The target was the MSHA biogenesis protein MshK from Pseudomonadota.

Target sequence: MPRTARFLAPLLLSALLAGPALAADAAAEKDPLRAVLLESKEKNRGVAIHANGLSINAVVVSVDERYVVARSQQSSRIVIRLDRIDGVSAFF

Starting minibinder sequence: GRRVKVFYDKDMDILFGRYEGDRDEPGILKKAAEQMFFKFDPKTKKLSSINVFAASDFSDKQIKKAIDKIIDIFLNHEGLTIEEAKPFLNFDLN

Backbone model:
Amino acid sequence: MPRTARFLAPLLLSALLAGPALAADAAAEKDPLRAVLLESKEKNRGVAIHANGLSINAVVVSVDERYVVARSQQSSRIVIRLDRIDGVSAFF
Amino acid sequence: GRRVKVFYDKDMDILFGRYEGDRDEPGILKKAAEQMFFKFDPKTKKLSSINVFAASDFSDKQIKKAIDKIIDIFLNHEGLTIEEAKPFLNFDLN
């Protein structure tokens, strides 16, 4: 077995493991709203979601193409249209 | 008078102030200090809660100052409207 082939396999594996971090940075540049919502989900931390002149304190549960699903002190399930969110404030 | 509740929500990392029995409803946020916001009921325009976001970032001194301010507002200025709140905004927690 060639020595260089063994070295290349570990380097390629390392590059593949680093790829998700680079893709996340690029996705955040294109869609910062989605990125901050996903960070709330990943960190399990509250954000203020601003929509229709009101602010809702919530922790994000999931984000898909059209909707964010979140939970709050009052409700285990809040569903907000992504295209109706004016902004999100995070302090993490 | 109404009892004031001040508590820390670990899941959101928010220090809350509001009257006992009230809930964290959607509302109109106005910045009062760094990370500290007054929240107003959209129908009555009256103060419903005070939210200190990312409260874990604060020192013990800043948290005490925030708690003292929350208690002062709710005990001494019951029914504070958005317009009446202006003198209480943009203060320093340091």

All structures and effects on binding described here were computed, and none was measured.

The first variant, D24L/N51V, was predicted to impair binding relative to the starting design, which remained the reference (the best design so far, on which each variant was built). The binder's Asp24, in a loop, and Asn51, in strand 5, had both formed hydrogen bonds with target Asn57, which neither aliphatic replacement could do. Leu24 lay against target Gln73 and Gln74, Val51 hardly reached Asn57, and binder Asp9 and Arg18 lost their hydrogen bonds to Gln73. Depriving these target amides of polar partners was a likely cause, although the two replacements were not separated.

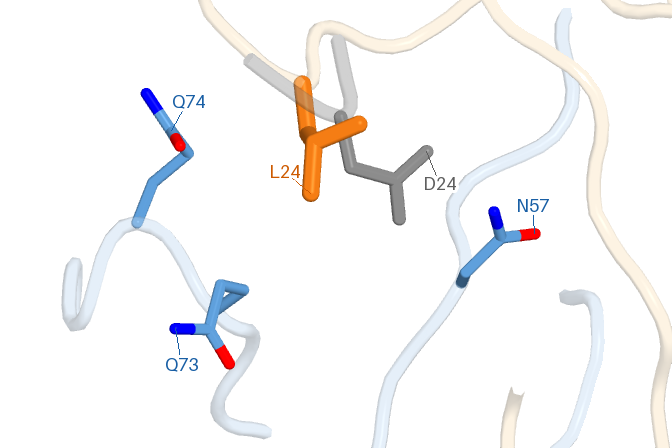
D24L is shown with the old side chain in gray, the new one in orange, and target Asn57, Gln73 and Gln74 in blue. The close-ups each come from a single predicted structure, whose polar contacts are dashed; the description keeps to bonds found in a majority of the models.

M12Y, in the loop between binder strands 1 and 2, underperformed in silico. Met12 had made a backbone-to-backbone hydrogen bond with target Gly46 while resting against Asn57 and Ser72. Tyr12 kept that bond, spread over target Gly46, Ala58, Val59, Ser72 and Gln73, and hydrogen-bonded to the backbone of Arg71, Ser72 and Gln73. These richer contacts did not explain the result, though accommodating a large, rigid ring may have carried a cost.

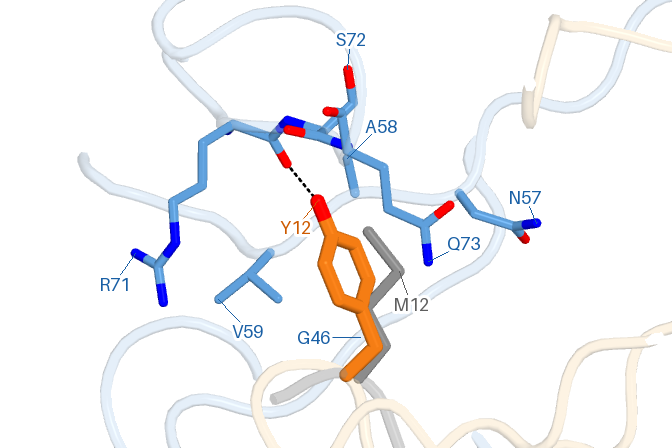
M12Y is shown among target Gly46, Asn57 to Val59, and Arg71 to Gln73.

The replacement G27Y, in binder strand 3, was predicted to be harmful. The main-chain hydrogen bond between Gly27 and target Ser55 survived, and the new ring lay along Ser55, Ile56 and Asn57, forming a hydrogen bond with Asn57. However, binder Asp24 lost its own bond to Asn57, and binder Asp9 lost its bond to target Gln73. The tyrosine appeared to gain its contacts at the expense of the existing polar network.

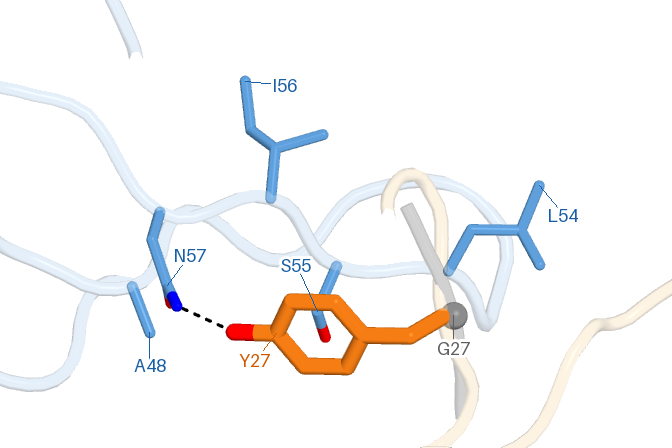
G27Y is shown beside target Ala48 and Leu54 to Asn57.

M12L/Q35N, which altered two binder loops, was predicted to improve binding and became the reference. Leu12 preserved the backbone bond to target Gly46, but its side chain sat against Ala58 and Gln73, whereas methionine had touched Asn57 and Ser72. Asn35 leaned on target Phe91 as glutamine had, and binder Phe7 took over from Phe16 against target Gln73. The compact, less flexible leucine may have fitted this site better, but the gain could not be assigned to either replacement alone.

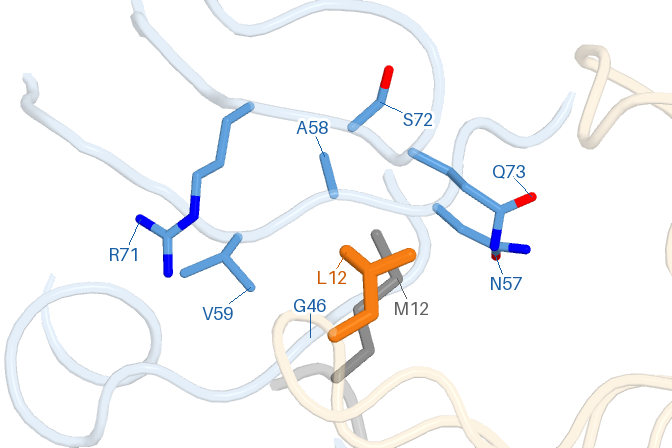
M12L is shown with target Gly46, Asn57 to Val59, and Arg71 to Gln73.

On this new background, F7L in binder strand 1 was predicted to diminish binding. The ring of Phe7 had rested against target Gln73, whereas Leu7 only grazed it. An aromatic ring offers a broad, flat surface to a glutamine side chain, and the smaller leucine probably left Gln73 less well covered in this setting.

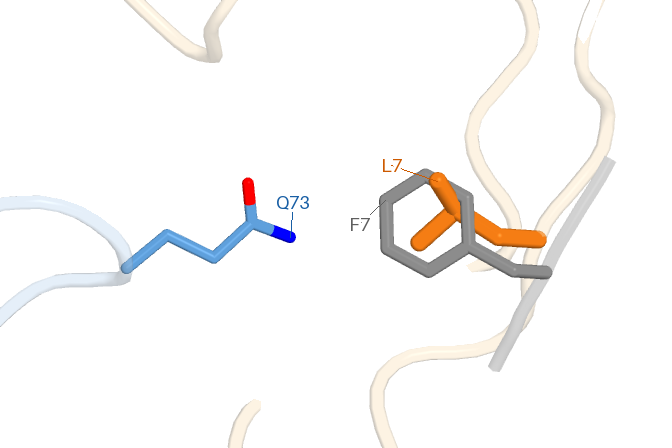
F7L is shown next to target Gln73.

The double loop replacement D24T/E25L was predicted to be severely damaging. In the reference, binder Asp24 hydrogen-bonded to target Asn57, lay against Asn57 and Gln73, and bonded to Gln74 through its backbone, while binder Glu25 made only glancing contact with Gln74. The variant could not be placed reliably on the target, so its contacts were unknown. Loss of the well-connected aspartate was a plausible cause, but exchanging the neighboring charge for a hydrophobic leucine may also have contributed.

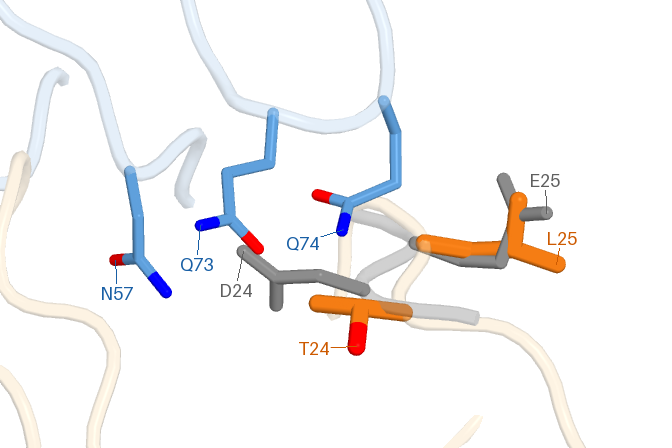
D24T/E25L is shown with target Asn57, Gln73 and Gln74.

F37D, in binder strand 4, was predicted to impair binding. Phe37 had been in contact with target Phe91, and the short, charged Asp37 scarcely reached that ring. New contacts elsewhere, from binder Leu12 to target Val59 and from binder Ser56 to target Arg45, did not compensate. A carboxylate is a poor substitute for a ring beside a hydrophobic side chain, and the result suggested that nonpolar cover for Phe91 mattered.

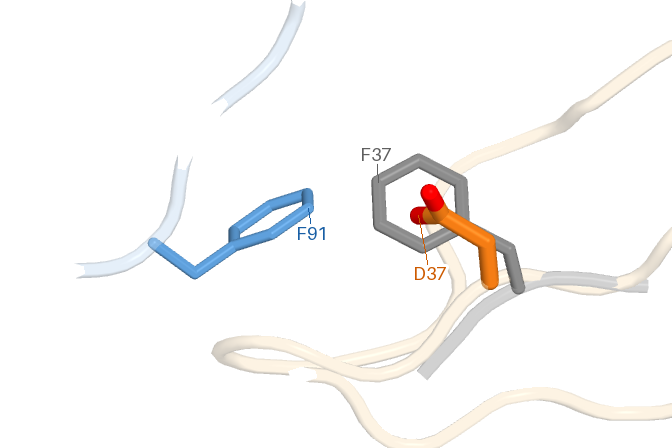
F37D is shown beside target Phe91.

The variant D24T/G27N underperformed the reference in silico. Binder Asn27 retained the main-chain bond to target Ser55 but added no contact through its side chain. Binder Thr24 gave up the aspartate's hydrogen bonds to target Asn57 and Gln74 and merely brushed the latter, and the bond from binder Asp9 to target Gln73 also disappeared. The pattern again pointed to a role for Asp24, although the effect of losing the glycine could not be separated from it.

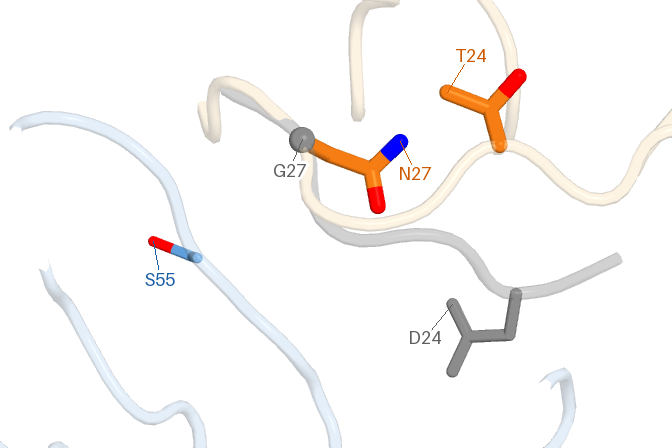
D24T/G27N is shown near target Ser55, with the old binder superimposed on the new pose.

L29E, in binder strand 3, was predicted to be harmful. Leu29 had rested on target Ser55, and Glu29 kept that contact while adding a hydrogen bond to it. Elsewhere, however, the backbone bond between binder Leu12 and target Gly46 was lost, as was the bond between binder Asn51 and target Asn57. The glutamate may have shifted the way the binder sat, trading established interactions for a local bond that had to compete with water.

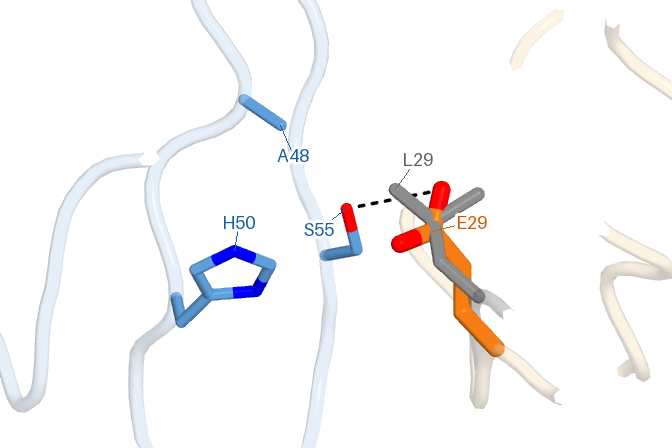
L29E is shown with target Ala48, His50 and Ser55.

L12S/D13E, where the binder loop enters strand 2, was predicted to diminish binding sharply. Ser12 held the backbone bond to target Gly46 but lost the leucine's contacts with Ala58 and Gln73, and binder Asp9 and Asp24 also lost contacts with Gln73. Glu13 maintained the salt bridge that aspartate had made with target Arg45 and also lay against that residue. Because the charge pair survived, the missing hydrophobic bulk at position 12 seemed the likelier cause, though the longer acid may have added to the penalty.

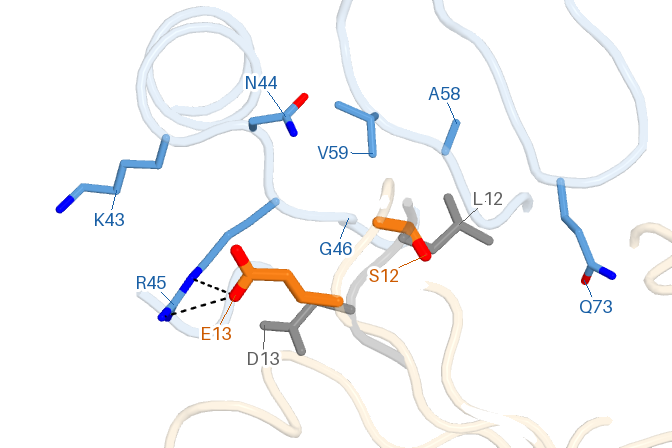
L12S/D13E is shown with target Lys43 to Gly46, Ala58, Val59 and Gln73.

The loop replacement R23A was predicted to be harmless, but it brought no gain and was not carried forward. In the reference, binder Arg23 simply leaned against target Gln74, and Ala23 did the same. That contact apparently needed neither the length nor the charge of arginine.

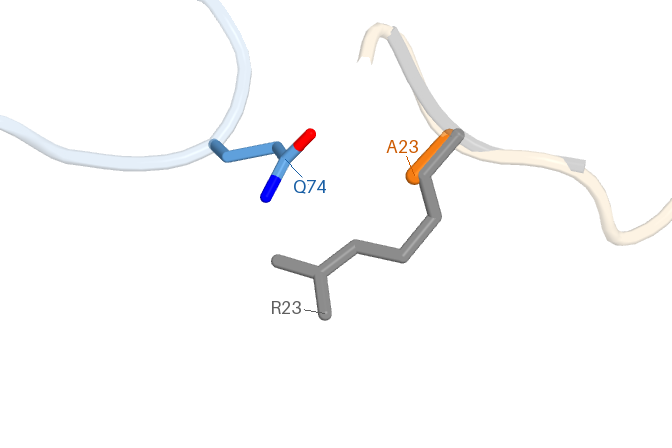
R23A is shown next to target Gln74.

L12W/D24H underperformed by a wide margin in silico. It altered both binder Leu12, which had engaged target Gly46, Ala58 and Gln73, and binder Asp24, which had engaged target Asn57, Gln73 and Gln74. No dependable arrangement of the complex emerged, so the new contacts could not be read. Crowding by tryptophan and loss of the aspartate's polar interactions were both consistent with earlier variants, but either explanation remained conjecture.

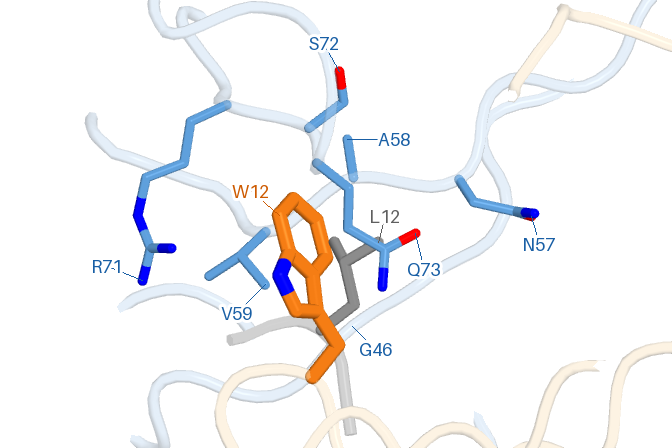
L12W is shown among target Gly46, Asn57 to Val59, and Arg71 to Gln73.

F7L/D9A, in binder strand 1, was predicted to be tolerated, leaving the reference unchanged. Both positions withdrew from target Gln73: Leu7 made only marginal contact, and Ala9 lacked the aspartate's hydrogen bond. Meanwhile, binder Asp11 gained a salt bridge and a backbone hydrogen bond with target Arg71, and binder Leu12 reached target Val59. These gains may have offset the losses, which would explain why the pair was neutral when F7L alone had been unfavorable.

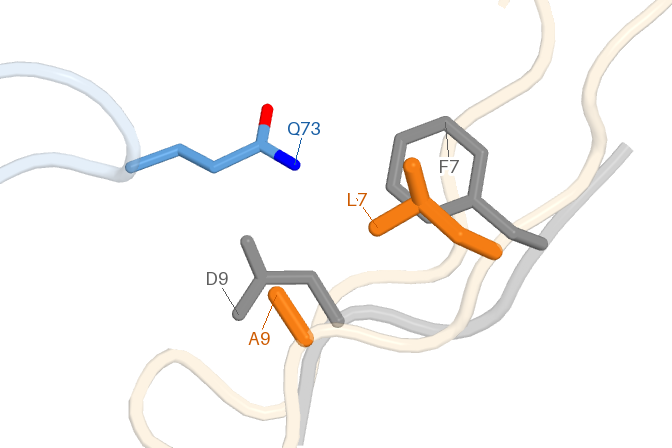
F7L/D9A is shown beside target Gln73.

A54S, in the loop after binder strand 5, was predicted to boost binding and joined M12L/Q35N in the reference. Ala54 had rested against target Phe91, and Ser54 kept that contact while adding a hydrogen bond to the Phe91 backbone. Binder Asp11 also gained a backbone bond to target Arg71, and binder Leu12 and Phe53 reached target Val59 and Val47, respectively. Serine probably suited the site because it supplied a hydroxyl to an available main-chain group with little added bulk.

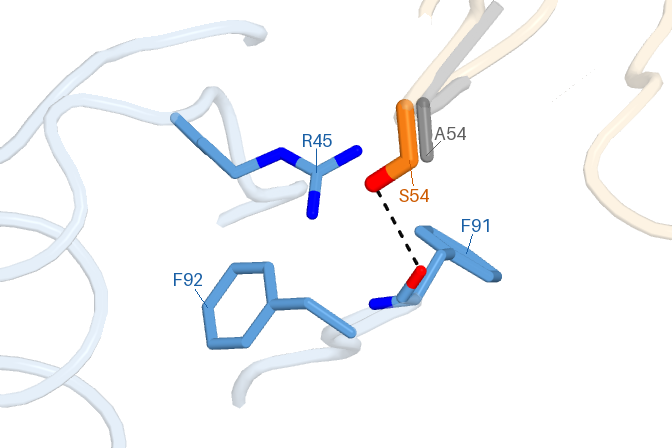
A54S is shown with target Arg45, Phe91 and Phe92.

E34P was predicted to be neutral relative to the updated reference and was not adopted. Neither glutamate nor proline at this binder loop position made lasting contact with the target. The loop seemed able to accept both the loss of a charge and a more constrained backbone.

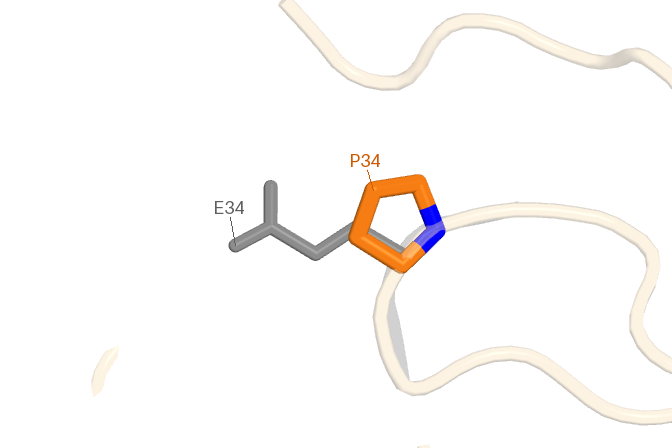
E34P is shown with no target residue near enough to be drawn.

Shortening the binder's leucine with L12A was predicted to be damaging. Ala12 still formed the backbone bond to target Gly46 but no longer touched Ala58, Val59 or Gln73. Binder Asp9 also lost its bond to target Gln73, and target Asn57 lost its contact with binder Ile14 and its bond with binder Asp24. This single replacement showed that the leucine side chain mattered in the model, perhaps because it both filled a small nonpolar patch and steadied the polar contacts nearby.

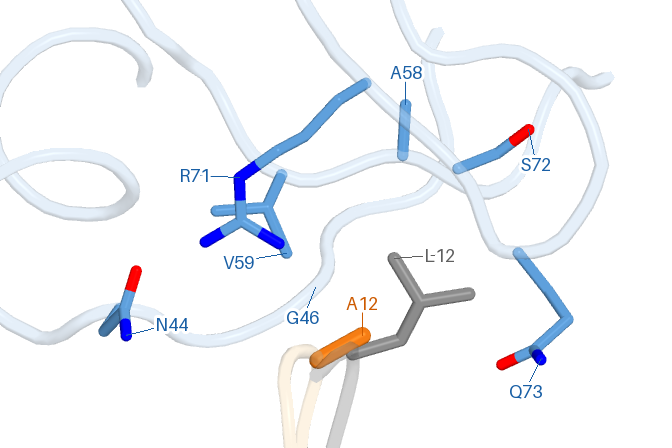
L12A is shown with target residues including Gly46, Ala58, Val59 and Gln73.

G27V was predicted to impair binding greatly. Binder Val27 kept the main-chain bond to target Ser55 and gained nothing locally, while contacts elsewhere were rearranged. Binder Asp9, Asp11 and Ile14 lost their interactions with target Gln73, Arg71 and Asn57, respectively, and binder Phe16, Asp22 and Glu25 formed new ones with target Gln73, Gln74 and Ser72. Together with the tyrosine and asparagine variants, this suggested that a side chain at position 27 disturbed the close approach of the two strands.

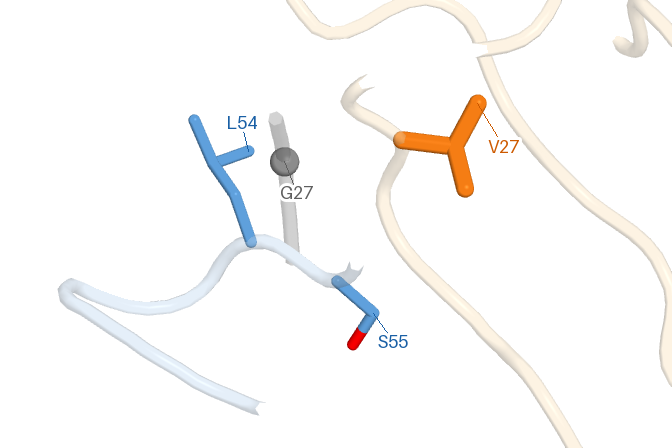
G27V is shown beside target Leu54 and Ser55.

I71V, in binder helix 1, was predicted to be harmless, and the reference was retained. Neither the isoleucine nor the valine had a persistent contact with the target. Removing a single methylene group away from the interface apparently had little consequence.

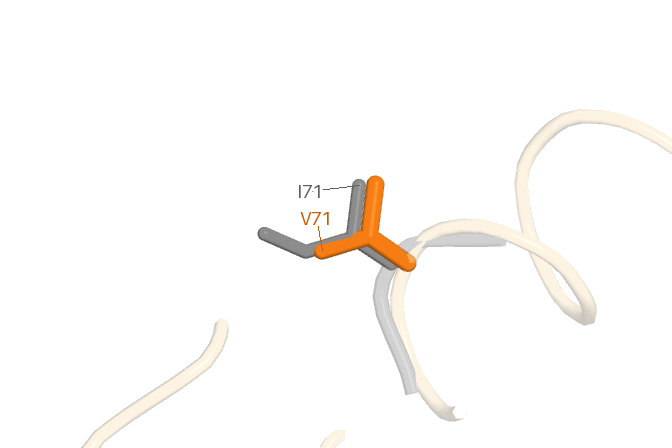
I71V is shown without target residues, as none lay close enough.

Y19F/K64R performed about as well as the reference in silico and was not carried forward. Binder position 19, in strand 2, and position 64, in helix 1, had no stable contact with the target before or after replacement. Both changes were conservative, preserving an aromatic ring and a positive charge, which probably accounted for the lack of effect. A new contact between binder Phe16 and target Gln73 brought no evident benefit.

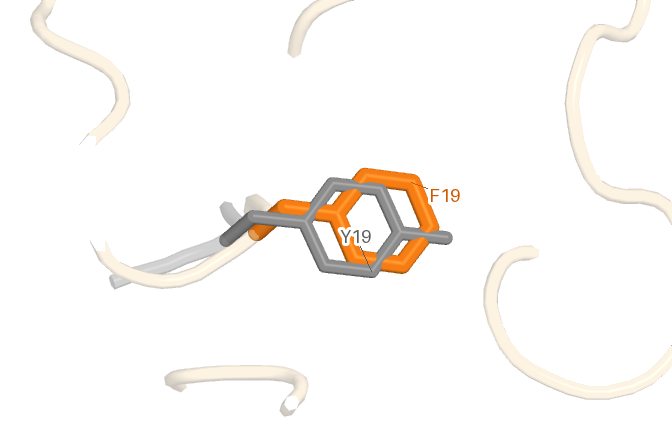
Y19F is shown with no target residue within drawing range.

The best design overall was M12L/Q35N/A54S, which far outperformed the starting design in silico and had a confidently predicted interface.

Final sequence: GRRVKVFYDKDLDILFGRYEGDRDEPGILKKAAENMFFKFDPKTKKLSSINVFSASDFSDKQIKKAIDKIIDIFLNHEGLTIEEAKPFLNFDLN

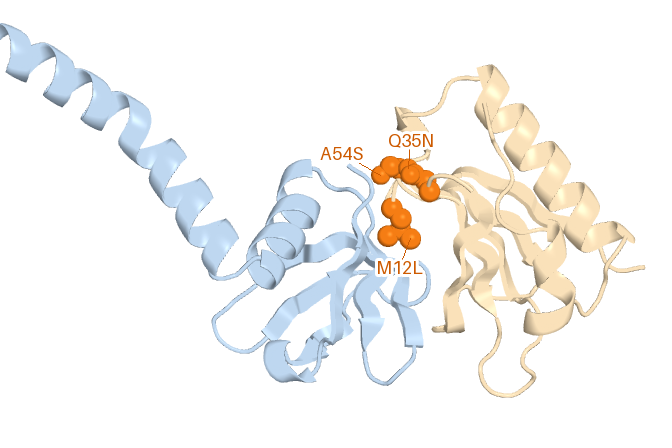
The whole final complex is shown with the target in pale blue, the binder in pale orange, and the side chains that differ from the start as orange spheres.

Taken together, the predictions favored a binder that held the target backbone at Gly46 and Ser55, through binder positions 12 and 27. Position 12 did best with a medium-sized hydrophobic side chain, leucine, lying against target Ala58, Val59 and Gln73. Alanine and tyrosine were each unfavorable there, as were the pairs containing serine or tryptophan. Position 27 did best as glycine, and nearby position 29 favored leucine over glutamate against target Ser55.

The predictions also favored polar partners for the target's amides, with binder Asp24 and Asn51 bonding to target Asn57. Every variant lacking Asp24 fared worse, although each carried a second replacement. Target Gln73 was met by binder Phe7, Asp9 and Arg18, of which the first two could be replaced together in a variant that gained contacts with target Arg71. In the final model, target Arg45 paired with binder Asp13 and Asp57 and bonded to binder Ser56, though the need for these charges was not tested. Target Phe91 was best served by aromatic neighbors, binder Phe37 and the unvaried Phe53, with Asn35 alongside and a small hydroxyl side chain at binder position 54 to bond to its backbone.

Binder positions 19, 23, 34, 64 and 71 accepted the replacements tried without predicted gain. The changes to avoid, according to the predictions, were adding a side chain at position 27, making position 12 very small or aromatic, removing the polar partners of target Asn57, and placing an acid at position 29 or 37. New hydrogen bonds did not by themselves signal improvement, and the one favored at position 54 came with the existing interface left intact.